Interviewer: A phenylalanine on one target helix lies against several binder side chains at once. It belongs to a Tetracyclin repressor-like C-terminal domain-containing protein from Streptomyces sp. CS147.

The target sequence is: MLDSEGHSLGLDGLGEGDVLVEPLGQTGGDRQQLAAAVRAFHRQASGSAHFARLVSIEAATDSPRLEFLYALIEPVNDAVRPLFDRLAADGTLRPMPWYVFHFLITGSCGLYGQLPLARRLGRPDETNGTAEADLLAGLVLAACFTGEPPASV

The starting design, a 65-residue minibinder, is: MDEEYEELKKLIRKAAEKVVEKFNKEGYSDFSPEFLDVVEFFLEKLWDLGLKDAIEKLLKTLSKF

Co-folded model of the target and the binder:
Amino acid sequence: MLDSEGHSLGLDGLGEGDVLVEPLGQTGGDRQQLAAAVRAFHRQASGSAHFARLVSIEAATDSPRLEFLYALIEPVNDAVRPLFDRLAADGTLRPMPWYVFHFLITGSCGLYGQLPLARRLGRPDETNGTAEADLLAGLVLAACFTGEPPASV
Amino acid sequence: MDEEYEELKKLIRKAAEKVVEKFNKEGYSDFSPEFLDVVEFFLEKLWDLGLKDAIEKLLKTLSKF
């Protein structure tokens, strides 16, 4: 069976060689950028327990504080959403609405603002927060990708 | 060091500081200086992606609070 995409051989390599990677300090295409963004966000949130707690508290109620938090989040959502849309469209991500993806990423960050509960659930006092964030982000990515997600760089 | 980015960052931090201080005075004590570091993290990512217009819109939006 001839692969008609195989007859565009001369352009496949050029497309990959010209990967339009905007800097997140990383290389690669949409797949790499989305995974890197999720991991970077988890690392930041893991070091920002007050922020994680604030979001957990304020996200549940319509208020000027939620409006403020969303104003900060909205530009990041706008930057990430096209990556999500493309990867969902080509089957790289499991089909889901944007808000479900958003909450898979951000809902799991609730751990970082709920350390007293996490301790009662068995979290060791000497946990390496960066390693924990990497583990959690990796698990969320594995849940979202139909195949193996990009490795951490 | 990008002088344009550093200037926008200073303006946004100052605008966000006013809002954080306002909410703190209203009794929402989890609004604290640590939160401003997260704001700067988001700004750095937007700038790295070339999204200057989004940063300028954010500054305009923050001024309305």

How do they meet?

Designer: All structures and binding outcomes here are computed predictions, with no experimental measurement behind them. That residue, target Phe68, touches the binder's first helix, the following loop and both other helices. The binder's second helix also runs across target Phe51, Leu72 and Val76.

Interviewer: Take the binder substitutions D48S and L49M. Asp48 has no lasting contact, and Leu49 rests on target Leu24.

Designer: Predicted binding is greatly reduced. Ser48 stays free, Met49 only grazes the target, and the binder shifts. Flexible methionine may fill this spot less well than leucine, though the substitutions cannot be separated.

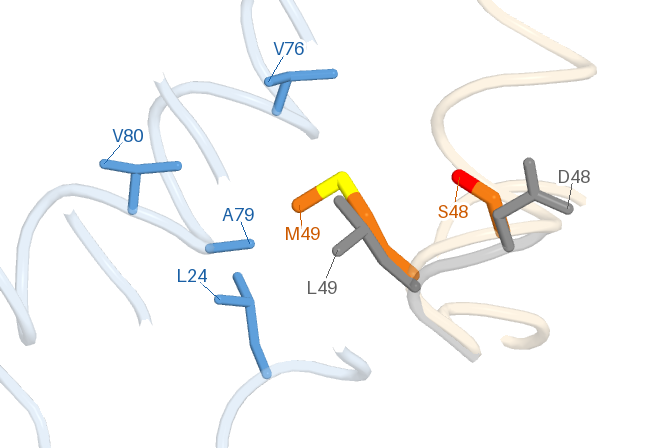
L49M and D48S near target Leu24, Val76, Ala79 and Val80, with old side chains gray, new ones orange and target residues blue. Each close-up shows one of several predicted models, with close polar atoms joined by dashes; the description keeps to bonds found in a majority of the models.

Interviewer: What about D30T and E34L? Asp30 forms a salt bridge with target Arg53 and touches Leu54, while Glu34 meets target His50.

Designer: The calculation strongly disfavors the pair and finds no reliable placement for the binder. Removing both negative charges near target Arg53 may cost electrostatic attraction.

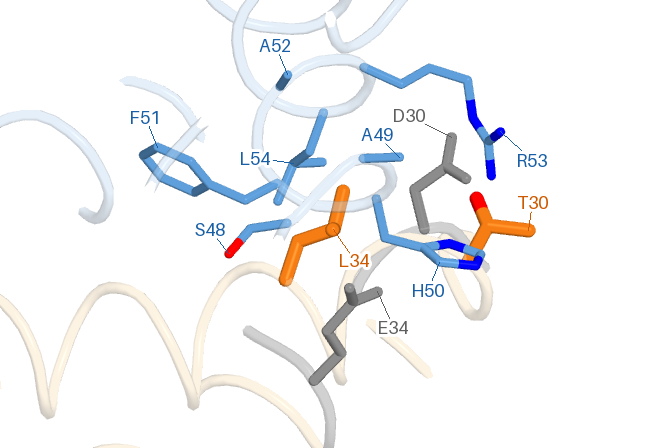
E34L and D30T on the earlier pose, beside target His50, Arg53 and Leu54.

Interviewer: And F31S with L51P? Loop residue Phe31 covers target Leu54, Glu58, Arg65 and Phe68, and Leu51 touches target Ala79.

Designer: Predicted binding is sharply reduced, again without a dependable pose. Serine offers little of the ring's surface, and proline may distort its own loop. Either could be responsible.

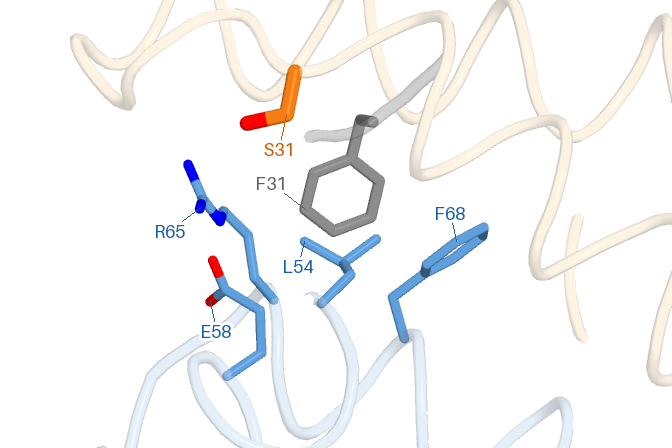
F31S among target Leu54, Glu58, Arg65 and Phe68.

Interviewer: L51K and L58R replace leucines lying on target Ala79 and Leu72, respectively. What happens?

Designer: The variant is heavily disfavored by the calculation. Lys51 loses its contact, although Arg58 lies along target Ala71, Leu72 and Pro75 and hydrogen-bonds to the Ala71 backbone. This nonpolar stretch probably offers little compensation for stripping water from charged groups.

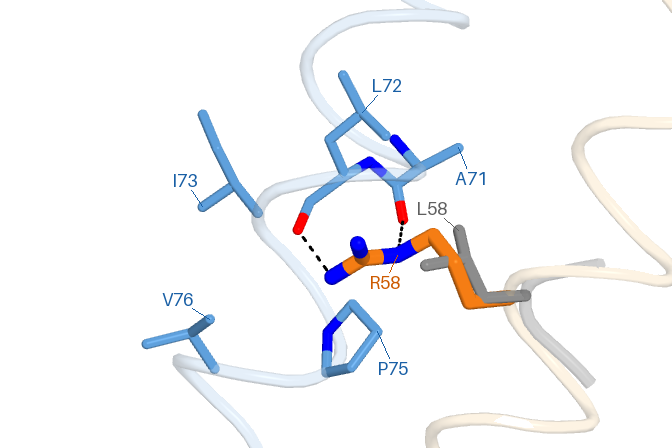
L58R beside target Ala71, Leu72 and Pro75.

Interviewer: How about V19M and Y28V? Val19 touches target Phe68, while Tyr28 leans on target Arg65 and hydrogen-bonds to it.

Designer: Predicted binding is much reduced, and the binder adopts a different pose. Met19 still reaches target Phe68, while Val28 meets target Pro64. The rearrangement obscures which substitution matters.

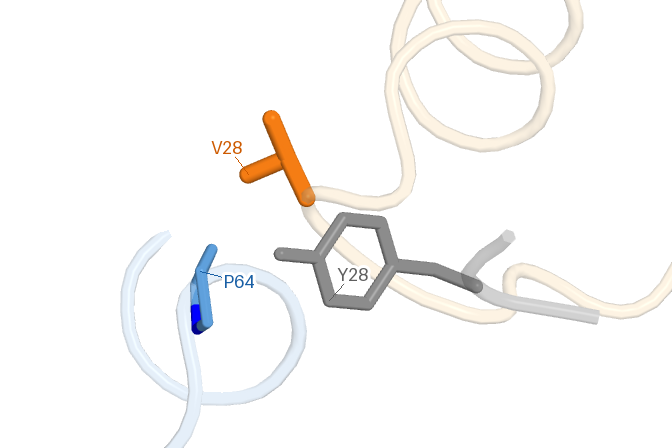
Y28V near target Pro64, with the old binder laid onto the new pose.

Interviewer: Consider F23G with A54E. Phe23 contacts target Pro64, Arg65 and Phe68, and Ala54 just brushes target Pro75.

Designer: The calculation strongly disfavors it, and no clear pose emerges. Glycine removes a hydrophobic side chain and may loosen the first helix, while glutamate brings charge toward a nonpolar patch.

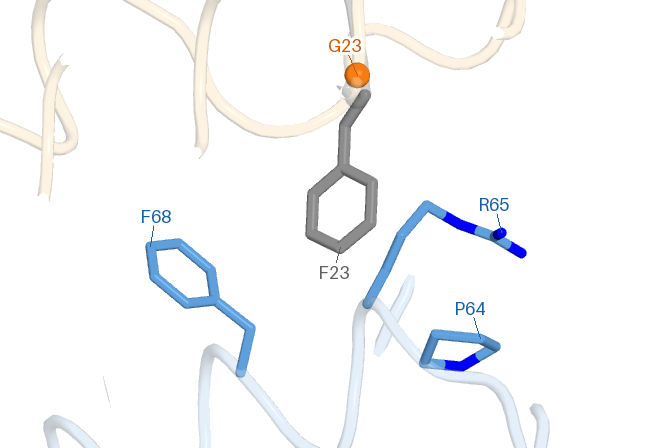
F23G on the earlier pose, by target Pro64, Arg65 and Phe68.

Interviewer: F35I and K45L both lie in the second helix. Phe35 touches target Phe51, Leu54, Phe68, Leu69 and Leu72, while Lys45 has no regular partner.

Designer: Predicted binding is improved, and this becomes the working design. In a shifted pose, Ile35 keeps target Leu54 and Phe68. Leu45 settles against target Ala40, Phe41, Gln44 and Val76, with its backbone hydrogen-bonded to Gln44. Covering that largely hydrophobic patch plausibly helps, but the smaller residue at 35 may contribute too.

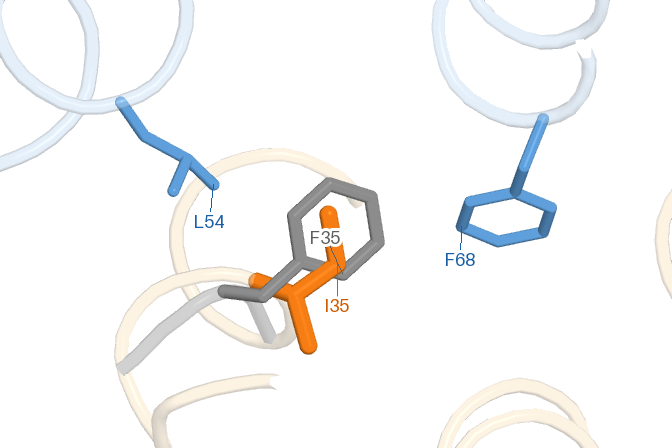
F35I by target Leu54 and Phe68, with the old binder laid onto the new pose.

Interviewer: From there, what do F23I and F65L do? Phe23 now touches target Pro64 and Arg65, and the terminal Phe65 meets target Phe68 and Ala71.

Designer: The calculation favors them, so both join the working design. Ile23 contacts target Pro64 and Phe68, while Leu65 only skims the surface. Binder Val20 regains target Phe68 and binder Ser29 hydrogen-bonds to target Arg65, although binder Ile35 loosens. Smaller hydrophobic side chains may let the first helix and loop seat better.

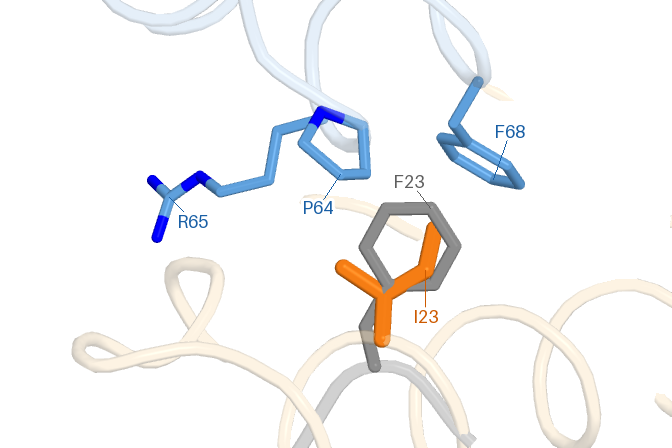
F23I by target Pro64, Arg65 and Phe68, with the old binder laid onto the new pose.

Interviewer: What of F31E with F41V? Phe31 lies on target Glu58, Arg65 and Phe68. Binder Phe41 sits among the target's own Phe41, Gln44, Ala45, Ser48 and Phe51.

Designer: Predicted binding is greatly reduced. The pose shifts, Glu31 finds no stable partner, and Val41 retains only target Gln44 and Phe51. Losing both rings probably leaves their patches poorly covered.

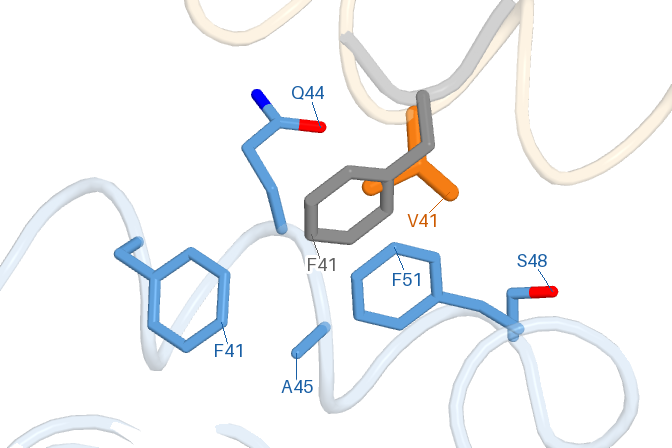
Binder F41V among target Phe41, Gln44, Ala45, Ser48 and Phe51.

Interviewer: And F42L with D53K? Phe42 contacts target Phe51, Leu72 and Ile73, while Asp53 sits against the similarly charged target Asp18.

Designer: That pair is strongly disfavored by the calculation. Lys53 touches target Asp18 without a salt bridge, and Leu42 keeps only target Leu72. Lost packing may outweigh any relief of repulsion.

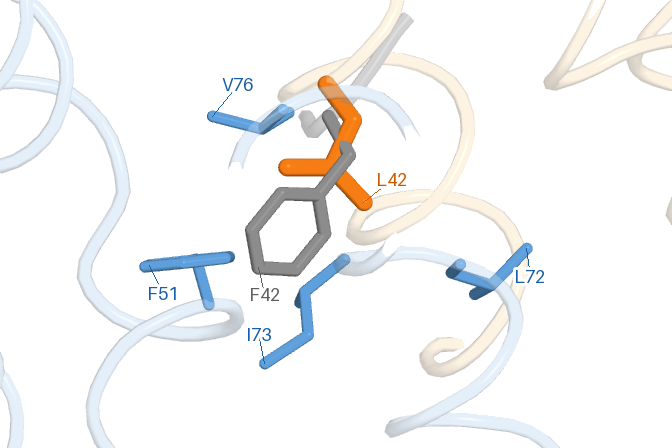
F42L beside target Phe51, Leu72, Ile73 and Val76.

Interviewer: A16V and F41W enlarge two residues, Ala16 on target Phe68 and binder Phe41 in its pocket by target Phe51. How do they fare?

Designer: Predicted binding is reduced by a wide margin. Trp41 keeps most pocket contacts and adds a hydrogen bond to the backbone of target Gln44. Val16 touches target Phe68, but binder Val20 and Ile23 lose it. Extra bulk at either position may unseat the first helix.

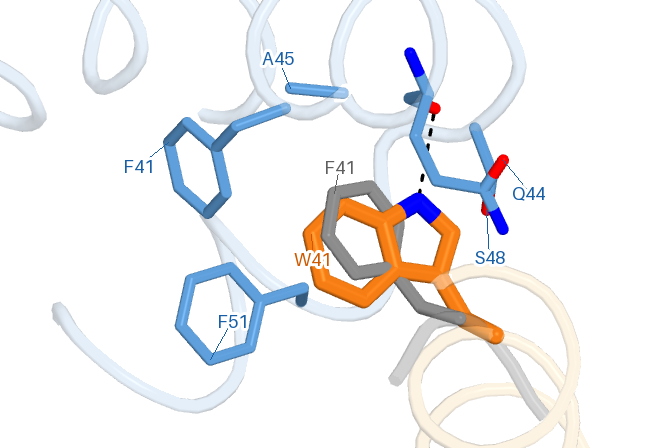
Binder F41W among target Phe41, Gln44, Ala45, Ser48 and Phe51.

Interviewer: Take F31Q and D37F. Phe31 spans target Glu58, Arg65 and Phe68, while Asp37 hardly reaches target His50.

Designer: The calculation heavily disfavors this variant. Phe37 rests on target His50, and Gln31 meets target Ile57 and Arg65. As the pose shifts, binder positions 20, 23 and 31 all leave target Phe68, suggesting that a polar amide cannot stand in for the ring.

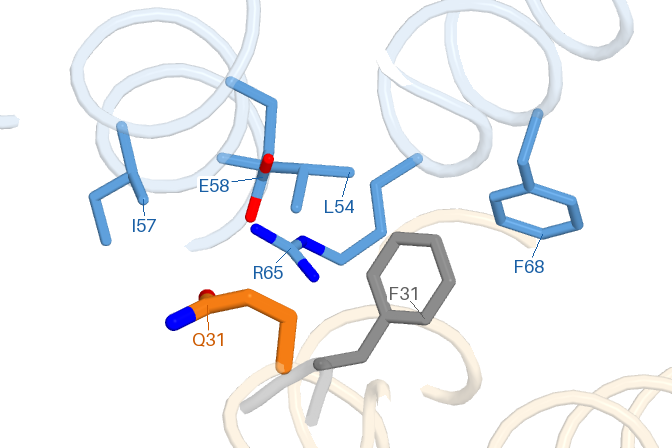
F31Q near target Leu54, Ile57, Glu58, Arg65 and Phe68.

Interviewer: What if that same Phe31 stays hydrophobic, as F31I, while E34D shortens the glutamate on target His50?

Designer: Predicted binding is again far reduced. Ile31 holds only target Arg65, Asp34 grazes target His50 and Leu54, and the binder loop loses its backbone hydrogen bonds to that arginine. Position 31 seems to need the ring's shape as well as its hydrophobicity.

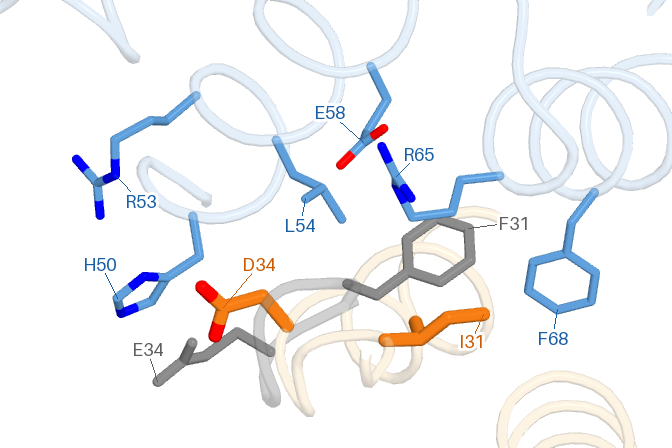
F31I and E34D near target His50, Leu54, Arg65 and Phe68.

Interviewer: How about A16I and T61A? Ala16 touches target Phe68, and Thr61 lightly brushes target Ala71.

Designer: They are strongly disfavored by the calculation. Neither new residue holds a contact, and binder Val20 and Ile23 slip off target Phe68. As with valine, a larger side chain at 16 may disturb the first helix's fit.

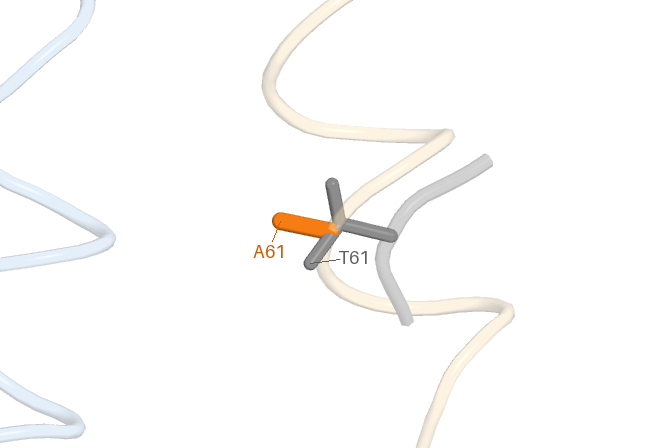
T61A with the old binder laid onto the new pose and no target residue near enough to draw.

Interviewer: I35V and D37E are conservative substitutions. Ile35 only skims target Leu54, Glu58 and Phe68, as Asp37 does target His50.

Designer: Predicted binding is greatly reduced. Val35 contacts target Leu54 and Phe68, and Glu37 remains marginal. The pose shifts and binder Asp30 loses its backbone hydrogen bond to target Arg65, but the contacts do not readily explain so large an effect.

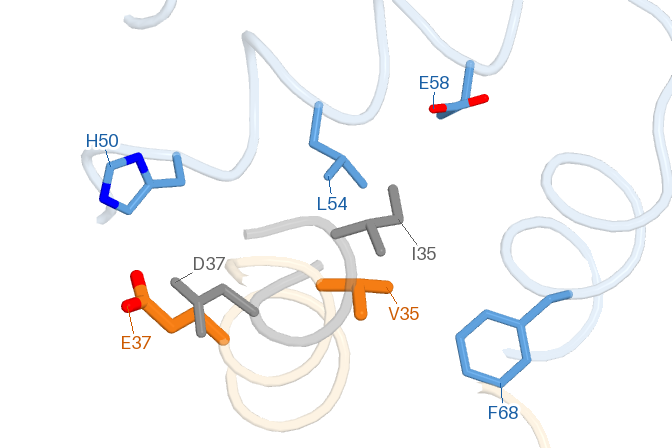
I35V and D37E near target His50, Leu54, Glu58 and Phe68.

Interviewer: And L45Q with T61W? Leu45 covers target Ala40, Phe41 and Val76, while Thr61 is at the fringe of target Ala71.

Designer: The calculation disfavors them by a large margin. Trp61 reaches target Phe68 and Ala71. Gln45 hydrogen-bonds to target Gln44 but gives up Ala40 and Val76, which fits a preference for a nonpolar residue here. The bulky tryptophan could also drive the accompanying shift in pose.

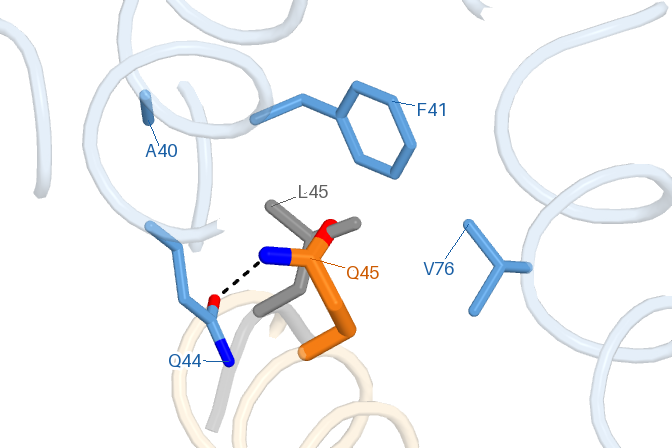
L45Q among target Ala40, Phe41, Gln44 and Val76.

Interviewer: What follows from E44I and A54V? Glu44 lies against target Gln44, and Ala54 against target Pro75.

Designer: Predicted binding is sharply reduced. Both positions keep their partners, yet the binder moves and its loop loses hydrogen bonds to target Arg65. Beta-branched residues may suit these helices less well, but the local contacts show no clear cause.

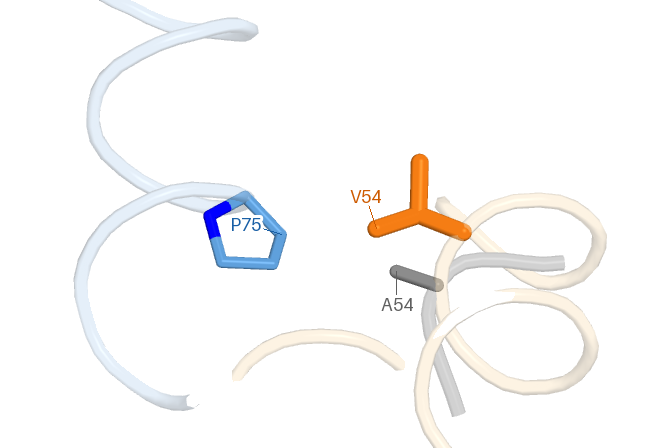
A54V beside target Pro75.

Interviewer: Consider S32Y and K52R. Ser32 touches target Leu54, and Lys52 scarcely meets target Asp18.

Designer: Predicted binding is reduced, though less severely than in the other losses. Tyr32 extends over target Leu54 and Ile57, while Arg52 grazes target Leu20. Why the added contact fails to help is unclear.

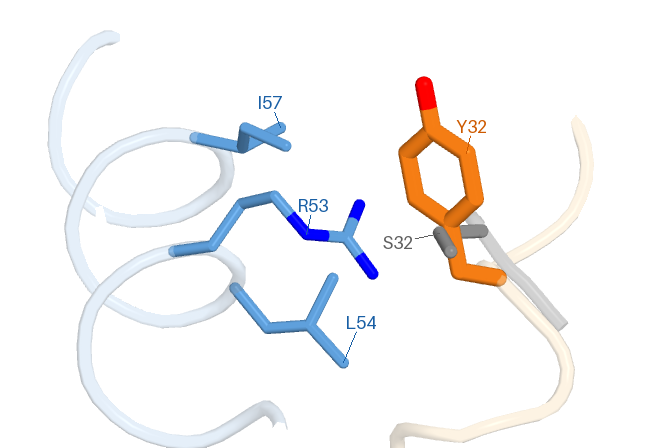
S32Y near target Arg53, Leu54 and Ile57.

Interviewer: What about F41N and L62Y? Binder Phe41 fills the pocket between target Phe41 and Phe51, and Leu62 rests on target Phe68.

Designer: The variant is strongly disfavored by the calculation. Asn41 hydrogen-bonds to target Ser48 but leaves both aromatic rings. Tyr62 touches target Phe68, Ala71 and Leu72 and hydrogen-bonds to the Phe68 backbone. The new polar contacts apparently cannot repay the lost packing.

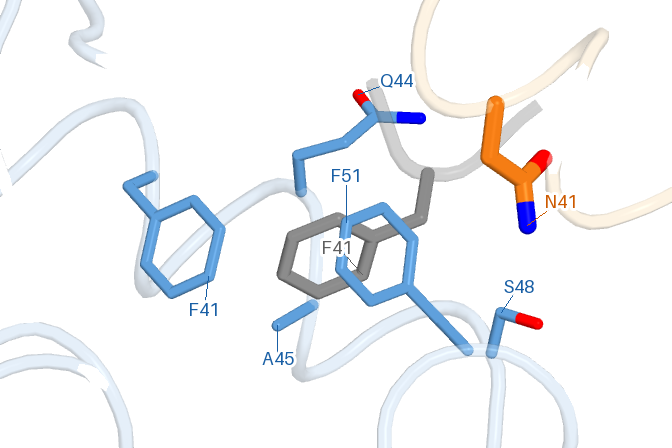
Binder F41N among target Phe41, Gln44, Ala45, Ser48 and Phe51.

Interviewer: Which design comes out best overall?

Designer: The working design carrying F23I, F35I, K45L and F65L. Its predicted binding is greatly improved over the start, and its interface is modelled with confidence.

Its sequence is: MDEEYEELKKLIRKAAEKVVEKINKEGYSDFSPEILDVVEFFLELLWDLGLKDAIEKLLKTLSKL

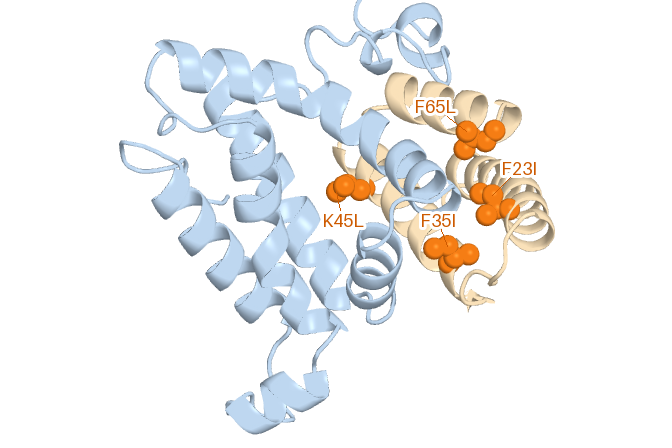
The whole final complex, with the target pale blue, the binder pale orange and side chains that differ from the start as orange spheres.

Interviewer: So what does this target want from a binder?

Designer: The substitutions come in pairs, so lessons about single positions are inferences. The predictions favor hydrophobic cover around target Phe68, supplied by binder Ala16, Val19, Val20, Ile23, Val39 and Leu62. They favor phenylalanine at binder position 31, beside the hydrogen bonds that binder Ser29 and Asp30 make to target Arg65.

Along the binder's second helix, they favor isoleucine at 35, phenylalanines at 41 and 42 against target Phe51, and leucine at 45 over target Ala40, Phe41 and Val76. Binder leucines 49, 51 and 58 extend that nonpolar face.

The calculation disfavors variants that put charged or polar groups at those hydrophobic positions, shrink the rings at binder 31, 41 or 42, or enlarge binder Ala16 or Ala54. An extra hydrogen bond does not rescue such variants, so the predictions favor closely fitted nonpolar side chains over added polarity or bulk.